Recognition of a heavy metal transport protein by a minibinder

The starting design is a 92-residue minibinder containing β-strands and helices. It has no dependable modelled position on its target, a heavy metal transport/detoxification protein from Ectothiorhodospiraceae, possibly represented here by a single domain.

Target sequence: METVRIRIEGMSCAHCEASVREALESLPGVERVVSVSAEDDEAAVEGRPDPAMVAQRLEELGFTGMVTDD

Starting design: HPSSHGSVRVSLEARRRGDMLVAELRLSYRGRRFSLYLFFPIKSDELERRYRRRIREVEPELVRVAEEYVRKHGLKEFLRYARRRIKEVVLQ

Predicted structure:
């Protein structure tokens, strides 16, 4: 099972964490959201989501997402 | 510092997804790869062609400055700069 790490700028509070978690959980290819941390500007998911769709969904919420490959 | 000149590599490509032109900035730094995505709504084929041309025009600028910018200001600051600069050129 692959873990995809996503750096997320603009996430400032617990409400933002919940919104990001919910959005990521709804994406095709995401099996589980492992973590969402506003403190660390990071999320981690298990699965094989399309990185562009991850970034687009975060942009729709007002955040900037950068998917790390490796 | 000659050994570090090839340590930052960037490329910028555009791909259409429906009514959106998606610009992907790929960056390789210290053995890690990063992808940053920008999204430009396209209302016409003319606008798509214009945006693609401008994306092609800004890529060599980013390639040229990436290594020194990252060396002086760090990766995070370069990505903020690149994101802003791509938007400026594409939307001018």
């Amino acid at each position: 099972m692959e873990t995809v790490r996503i750096r997320i700028e603009g996430m400032s509070c617990a409400h933002c964490e919940a919104s990001v978690r919910e959005a990521l959980e709804s994406l095709p290819g995401v099996e589980r959201v492992v973590s969402v941390s506003a403190e660390d500007d990071e999320a981690a998911v298990e699965g094989r989501p399309d990185p562009a769709m991850v970034a687009q969904r975060l942009e729709e919420l007002g955040f900037t997402g950068m998917v790390t490959d490796d | 510092h000659p050994s570090s000149h090839g340590s930052v590599r960037v490329s910028l490509e555009a791909r259409r997804r429906g009514d959106m032109l998606v610009a992907e900035l790929r960056l390789s730094y210290r053995g890690r790869r990063f992808s940053l995505y920008l999204f430009f709504p396209i209302k016409s084929d003319e606008l798509e062609r214009r945006y693609r041309r401008r994306i092609r025009e800004v890529e060599p600028e980013l390639v040229r400055v990436a290594e020194e910018y990252v060396r002086k200001h760090g990766l995070k600051e370069f990505l903020r700069y690149a994101r802003r600069r791509i938007k400026e050129v594409v939307l001018q």

Every structure and binding outcome described here is a computer prediction, not a measurement. Each candidate is made from, and compared with, the working design, meaning the best so far. Substitutions are always in the binder.

1. The first candidate combines Arg33Ile and Phe34Pro in strand 3 with Lys76Met in helix 2. None of the original residues has an assignable target partner. Computed binding goes down, and the binder's position remains uncertain. Proline lacks a backbone NH and may disturb the strand, although its effect cannot be separated from the others.

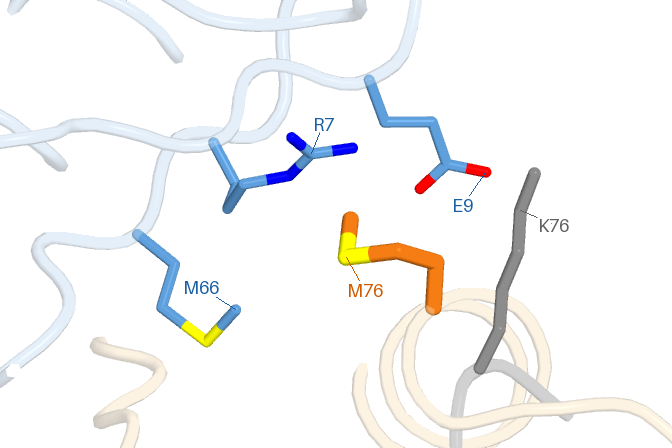
Lys76Met with target Arg7, Glu9 and Met66, showing the old side chain in gray, the new one in orange and the target's residues in blue. Throughout, dashed lines are the polar contacts of just the one model drawn; some don't hold up in repeat predictions, and the text doesn't count them.

2. Met20Gln puts an amide in strand 2, where the methionine has no established contact. Computed binding stays about level, and the starting design is retained. Gln20 does form a hydrogen bond to target Gln56, but this apparently brings no net advantage.

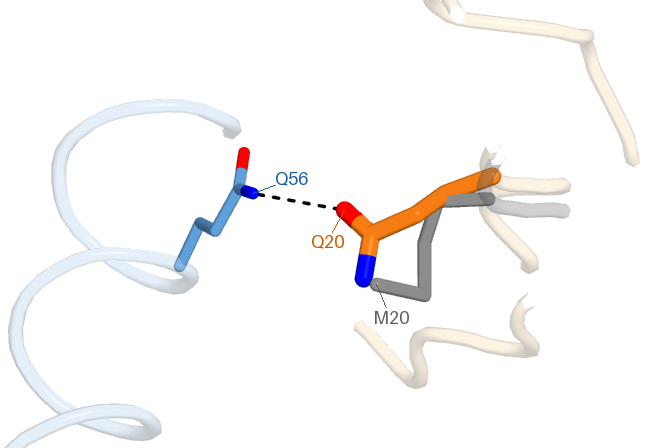
Met20Gln with target Gln56.

3. Arg33Met and Leu36Tyr both alter strand 3, at positions with no defined partners. The pair sends computed binding down and is discarded. The model still cannot place the binder reliably, so contacts offer no explanation.

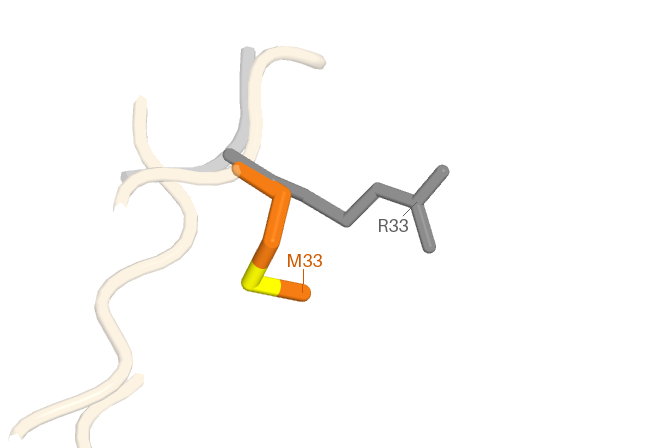
Arg33Met, with the old binder overlaid on the new pose and no target residue near enough to draw.

4. Arg17Lys in strand 1 and Arg83Lys in helix 2 replace two arginines that lack assignable contacts. There is little change in computed binding, and neither is kept. Lys17 forms a salt bridge with target Asp50, while Lys83 forms one with Glu59 and both touches and hydrogen-bonds to Thr64. Preserving the positive charges may explain the similar result.

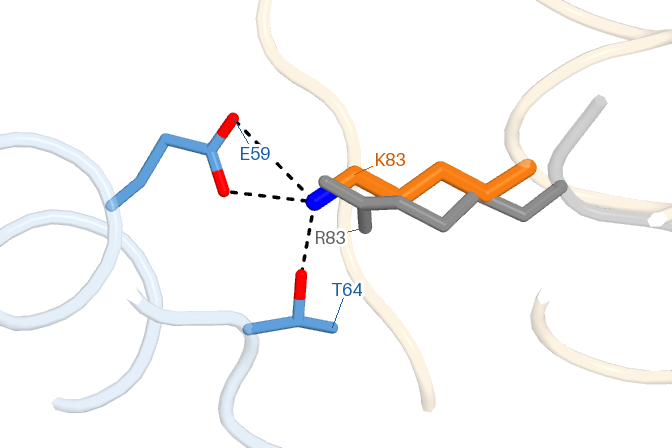
Arg83Lys with target Glu59 and Thr64.

5. Tyr37Phe removes the hydroxyl from a strand 3 ring whose surroundings on the target are undefined. Computed binding goes up, and this becomes the working design. The binder now has a credible position, with Phe37 resting on Pro51, Ala52 and Ala55 of a target helix. These small nonpolar side chains offer no hydrogen-bonding partner, so they probably suit a plain ring better than one with a hydroxyl to bury.

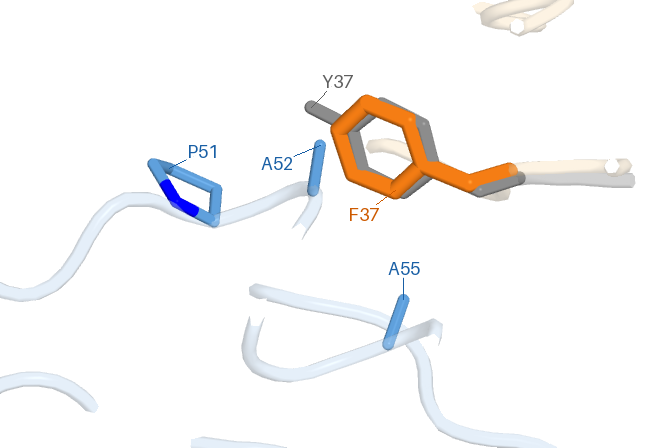
Tyr37Phe with target Pro51, Ala52 and Ala55.

6. Phe39Leu is paired with Lys87Asn. Phe39, in strand 3, lies against target Ala55, Gln56 and Glu59, while Lys87, in helix 2, only grazes Glu59. Computed binding falls sharply, and the complex loses its defined arrangement. Loss of the broad aromatic face is a plausible cause, though removal of the charge may contribute.

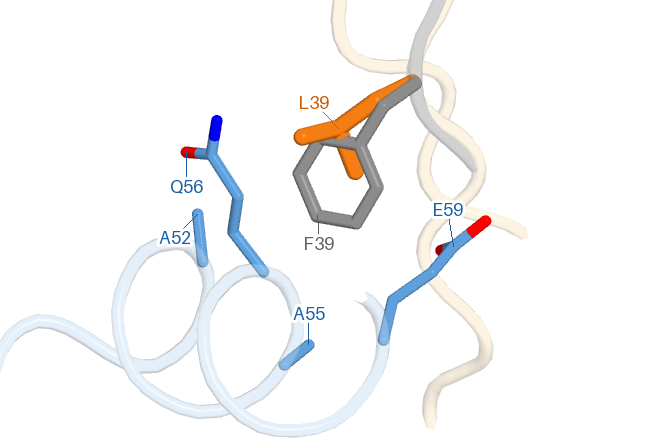
Phe39Leu, overlaid on the earlier design's pose, with target Ala52, Ala55, Gln56 and Glu59.

7. Leu36Lys introduces a charge in strand 3, where leucine makes marginal contact with target Thr64, Gly65 and Met66. The result is a large drop in computed binding, with no reliable placement. Lysine's charged tip is probably costly to bury against this uncharged stretch, showing that even a lightly engaged position can be selective.

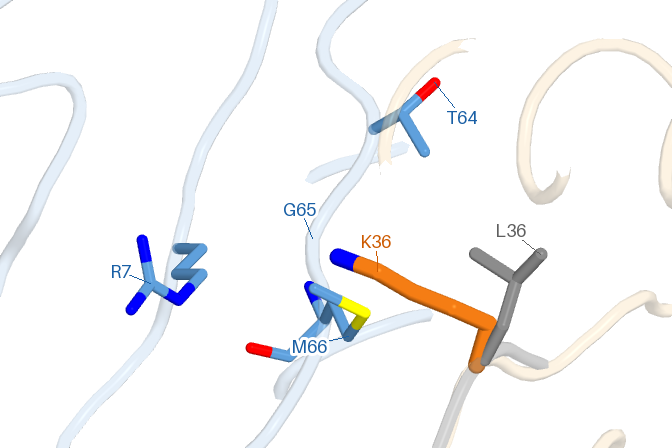
Leu36Lys, overlaid on the earlier design's pose, with target Arg7, Thr64, Gly65 and Met66.

8. Ser35Leu in strand 3 accompanies Arg80Tyr in helix 2. The backbone of Ser35 hydrogen-bonds to that of target Val67, and Arg80 forms a salt bridge with Glu9. Computed binding goes down, and the docking becomes uncertain. Tyrosine cannot replace the charge pair, and leucine might crowd the neighbouring strands; either could be responsible.

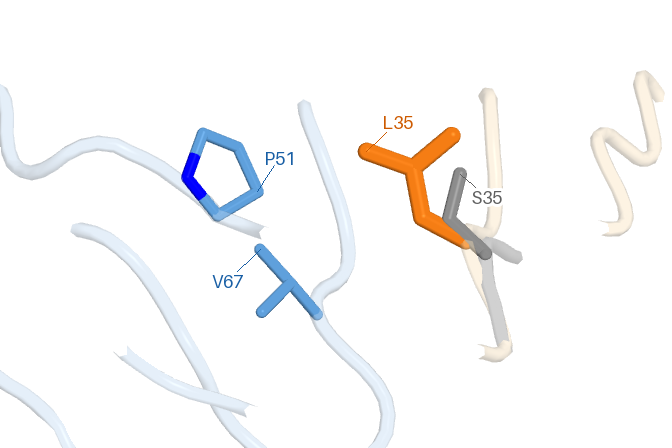
Ser35Leu with target Pro51 and Val67.

9. Arg33Val changes a residue that engages target Asp69 through a backbone hydrogen bond, close packing and a salt bridge. Computed binding is essentially unchanged, so the working design still carries only Tyr37Phe. Val33 keeps just the backbone bond, while binder Arg80 gains packing against Glu9. The arginine side chain at position 33 appears dispensable.

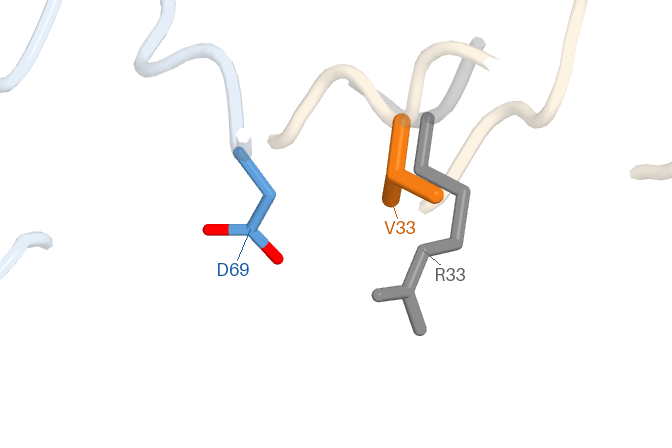
Arg33Val with target Asp69.

10. Phe39Ser places a small polar group where the ring covers target Ala55, Gln56 and Glu59. Computed binding drops steeply, and the model no longer settles on an interface. This single substitution shows that Phe39 matters, probably because its ring covers helix surface that a smaller side chain leaves bare.

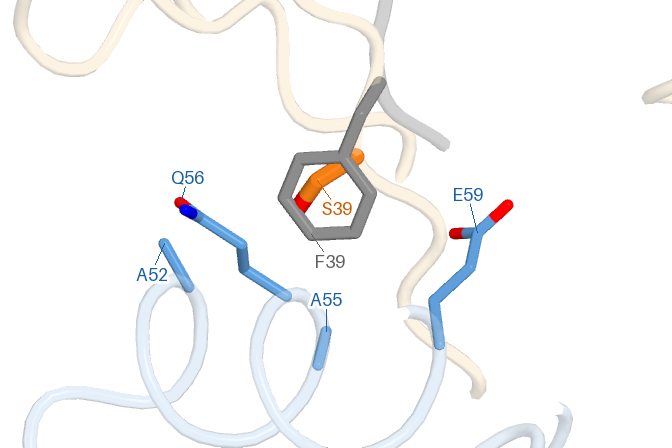
Phe39Ser with target Ala52, Ala55, Gln56 and Glu59.

11. Val22Ala trims a strand 2 residue that has no consistent contact with the target. Down goes computed binding, along with confidence in the binder's position. Direct contacts do not explain this; valine may support the binder's own sheet, as β-branched residues often do.

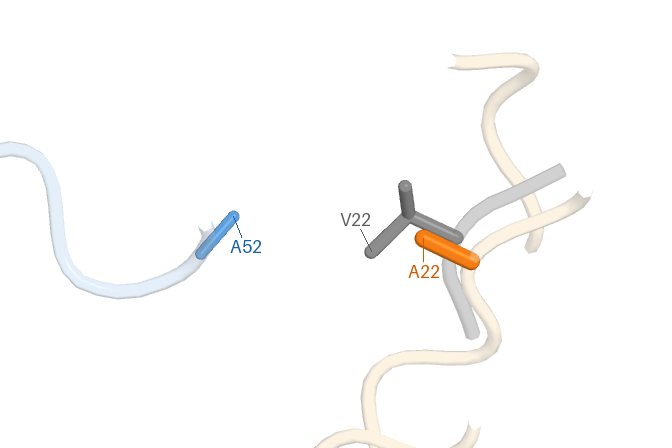
Val22Ala with target Ala52.

12. Arg15Gln in strand 1 is combined with Phe37His. Arg15 only brushes target Ala52, whereas Phe37 sits on Pro51, Ala52 and Ala55. Computed binding goes down a long way, leaving no dependable complex. The polar histidine ring is the likelier cause, given the earlier preference for phenylalanine over tyrosine, but it is not tested alone.

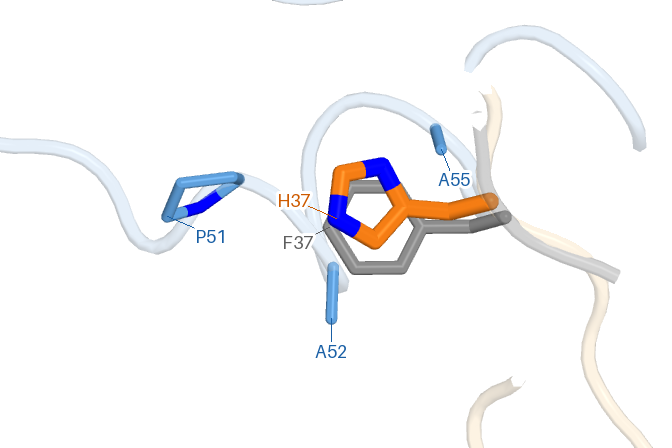
Phe37His with target Pro51, Ala52 and Ala55.

13. Arg17Phe exchanges an arginine that forms a salt bridge with target Asp50 for an aromatic residue. A large fall in computed binding follows, and the placement becomes unreliable. This acidic loop residue seems to call for a positive partner, consistent with the bridge that lysine makes in candidate 4.

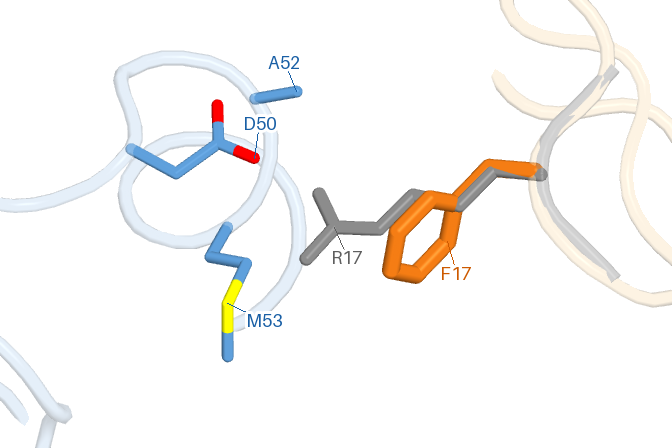
Arg17Phe, overlaid on the earlier design's pose, with target Asp50, Ala52 and Met53.

14. Phe39Leu is now paired with Arg83Ala. Phe39 contacts target Ala55, Gln56 and Glu59, and Arg83 bridges to Glu59 while leaning on Thr64. Computed binding is far lower, with no well-defined docking. Both substitutions shorten side chains around Glu59 and probably strip away packing there, though their shares are unknown.

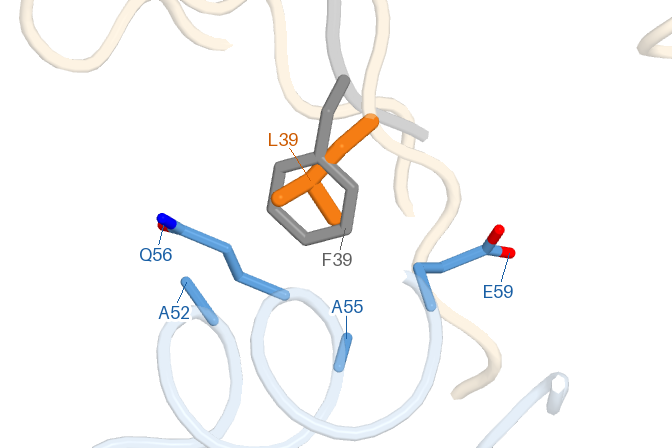
Phe39Leu with target Ala52, Ala55, Gln56 and Glu59.

15. Phe37Leu alters the ring on target Pro51, Ala52 and Ala55, and Leu79Glu alters a helix 2 residue that rests on Met66. Together they take computed binding down sharply, and the binder's position is unresolved. Leucine may cover the helix less well than a flat ring, and glutamate brings a charge to a nonpolar contact. Either could account for the loss.

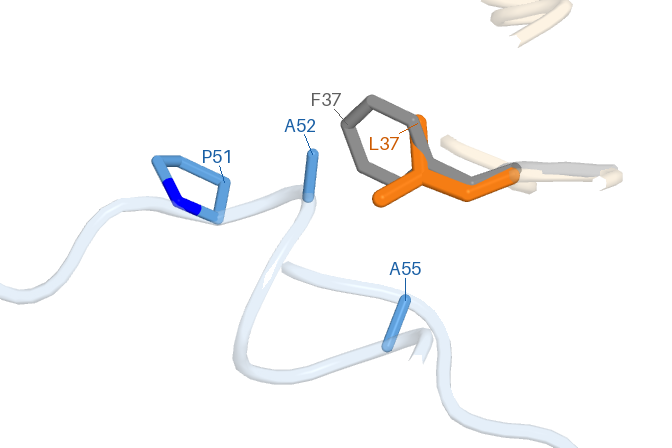
Phe37Leu, overlaid on the earlier design's pose, with target Pro51, Ala52 and Ala55.

16. Arg83His replaces the side chain that pairs with target Glu59 and lies along Thr64. Computed binding goes down, and no trustworthy arrangement emerges. Histidine is shorter and mostly neutral, so it probably lacks the reach and charge that arginine and lysine offer here.

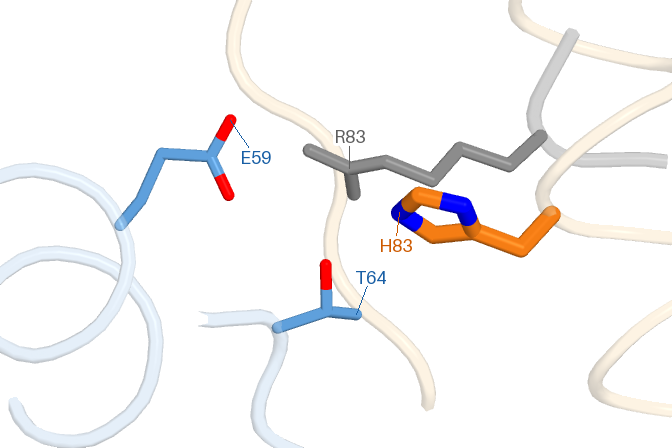
Arg83His with target Glu59 and Thr64.

17. Phe34Ile substitutes a β-branched residue for a strand 3 ring that touches target Met66. Computed binding goes up, and the substitution joins Tyr37Phe in the working design. Ile34 contacts Thr68, and binder Leu36 now sits firmly against Met66, although the bridge from Arg83 to Glu59 is lost. Isoleucine favors strand geometry and may let the two strands fit together more closely.

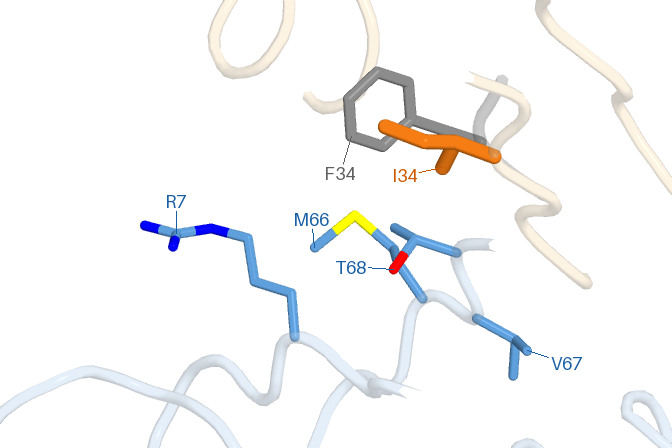
Phe34Ile with target Arg7, Met66, Val67 and Thr68.

18. Leu27Val changes a strand 2 residue with no persistent target contact, and Leu36Met changes one that rests on Met66. With this pair computed binding rises, and both are carried forward. Met36 keeps the contact with target Met66, Ile34 now reaches that residue too, and Arg83 regains its bridge to Glu59. Flexible, uncharged methionine may fit this surface better than leucine, but Val27, still without a steady partner, could help through the binder's fold.

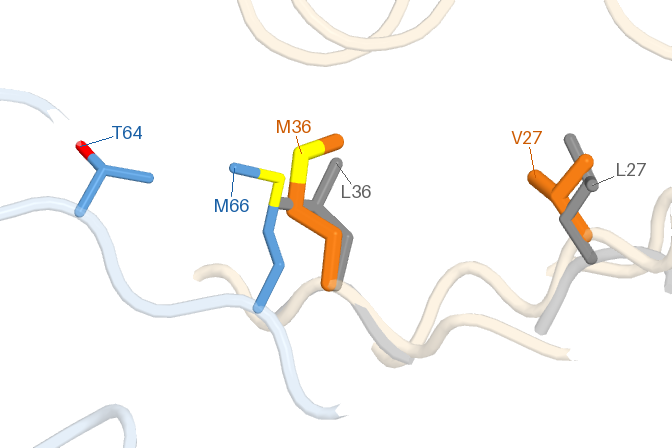
Leu36Met and Leu27Val with target Thr64 and Met66.

19. Arg15Glu, Met20Gln and Arg33Gln are introduced together. Arg15 has no lasting target contact here, Met20 skims Gln56, and Arg33 lies against Asp69 with a backbone hydrogen bond to it. Computed binding goes up, and all three are adopted. Gln20 hydrogen-bonds to Gln56, Gln33 retains only the backbone bond, and Glu15 has no regular partner. The new bond may help, as may a less positive binder surface. None can be credited individually, particularly since Met20Gln alone makes little difference to the starting design.

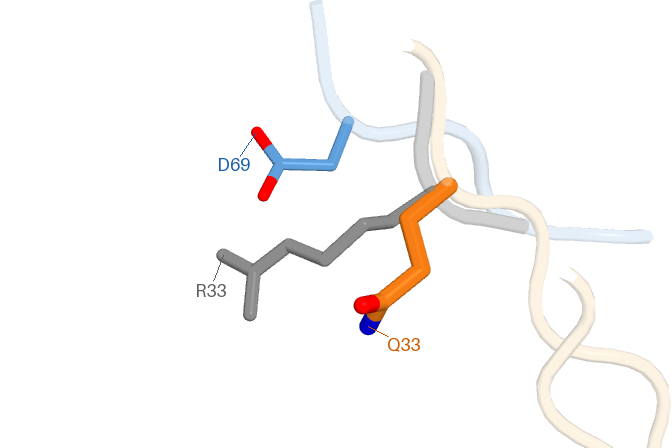
Arg33Gln with target Asp69.

Candidate 19 is the best design overall, with a confidently modelled interface and computed binding far above that of the start. It carries Arg15Glu, Met20Gln, Leu27Val, Arg33Gln, Phe34Ile, Leu36Met and Tyr37Phe.

Final design: HPSSHGSVRVSLEAERRGDQLVAELRVSYRGRQISMFLFFPIKSDELERRYRRRIREVEPELVRVAEEYVRKHGLKEFLRYARRRIKEVVLQ

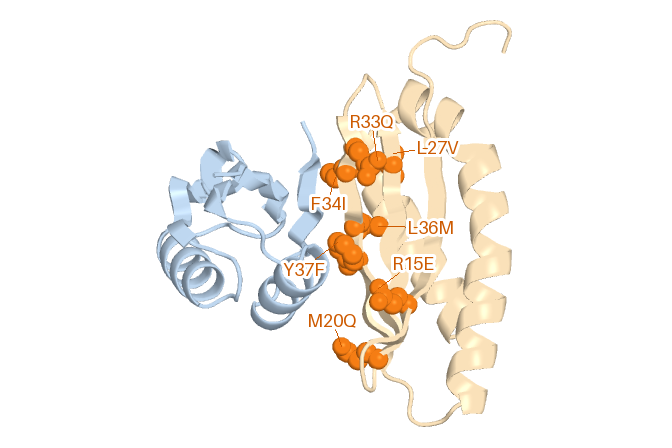
The final complex, with the target in pale blue, the binder in pale orange and side chains that differ from the start as orange spheres.

The predictions favor a binder that lays a strand along the target's sheet and covers the adjacent helix with aromatic rings. Binder positions 33 and 35 make backbone hydrogen bonds to target Asp69 and Val67, and position 33 can do so with arginine, valine or glutamine. Phenylalanine is preferred at 37, over target Pro51, Ala52 and Ala55, and at 39, over Ala55, Gln56 and Glu59. Target Met66 is best served by nonpolar side chains, supplied by binder Ile34, Met36 and Leu79.

Around this core, the predictions favor long, positive side chains at binder positions 17 and 83, facing target Asp50 and Glu59. Binder Arg80 pairs with Glu9, and Lys76 pairs with Asp41 despite lying near the like-charged Arg7. Binder Gln20 adds a hydrogen bond to Gln56. The individual value of these last contacts is less certain.

The clearest things to avoid, by these predictions, are a hydroxyl on the ring at 37, a small polar residue at 39, lysine at 36, phenylalanine at 17, histidine at 83 and alanine at 22. Proline at 34, histidine or leucine at 37, leucine at 39 and glutamate at 79 are also suspect, although each appears only alongside other substitutions.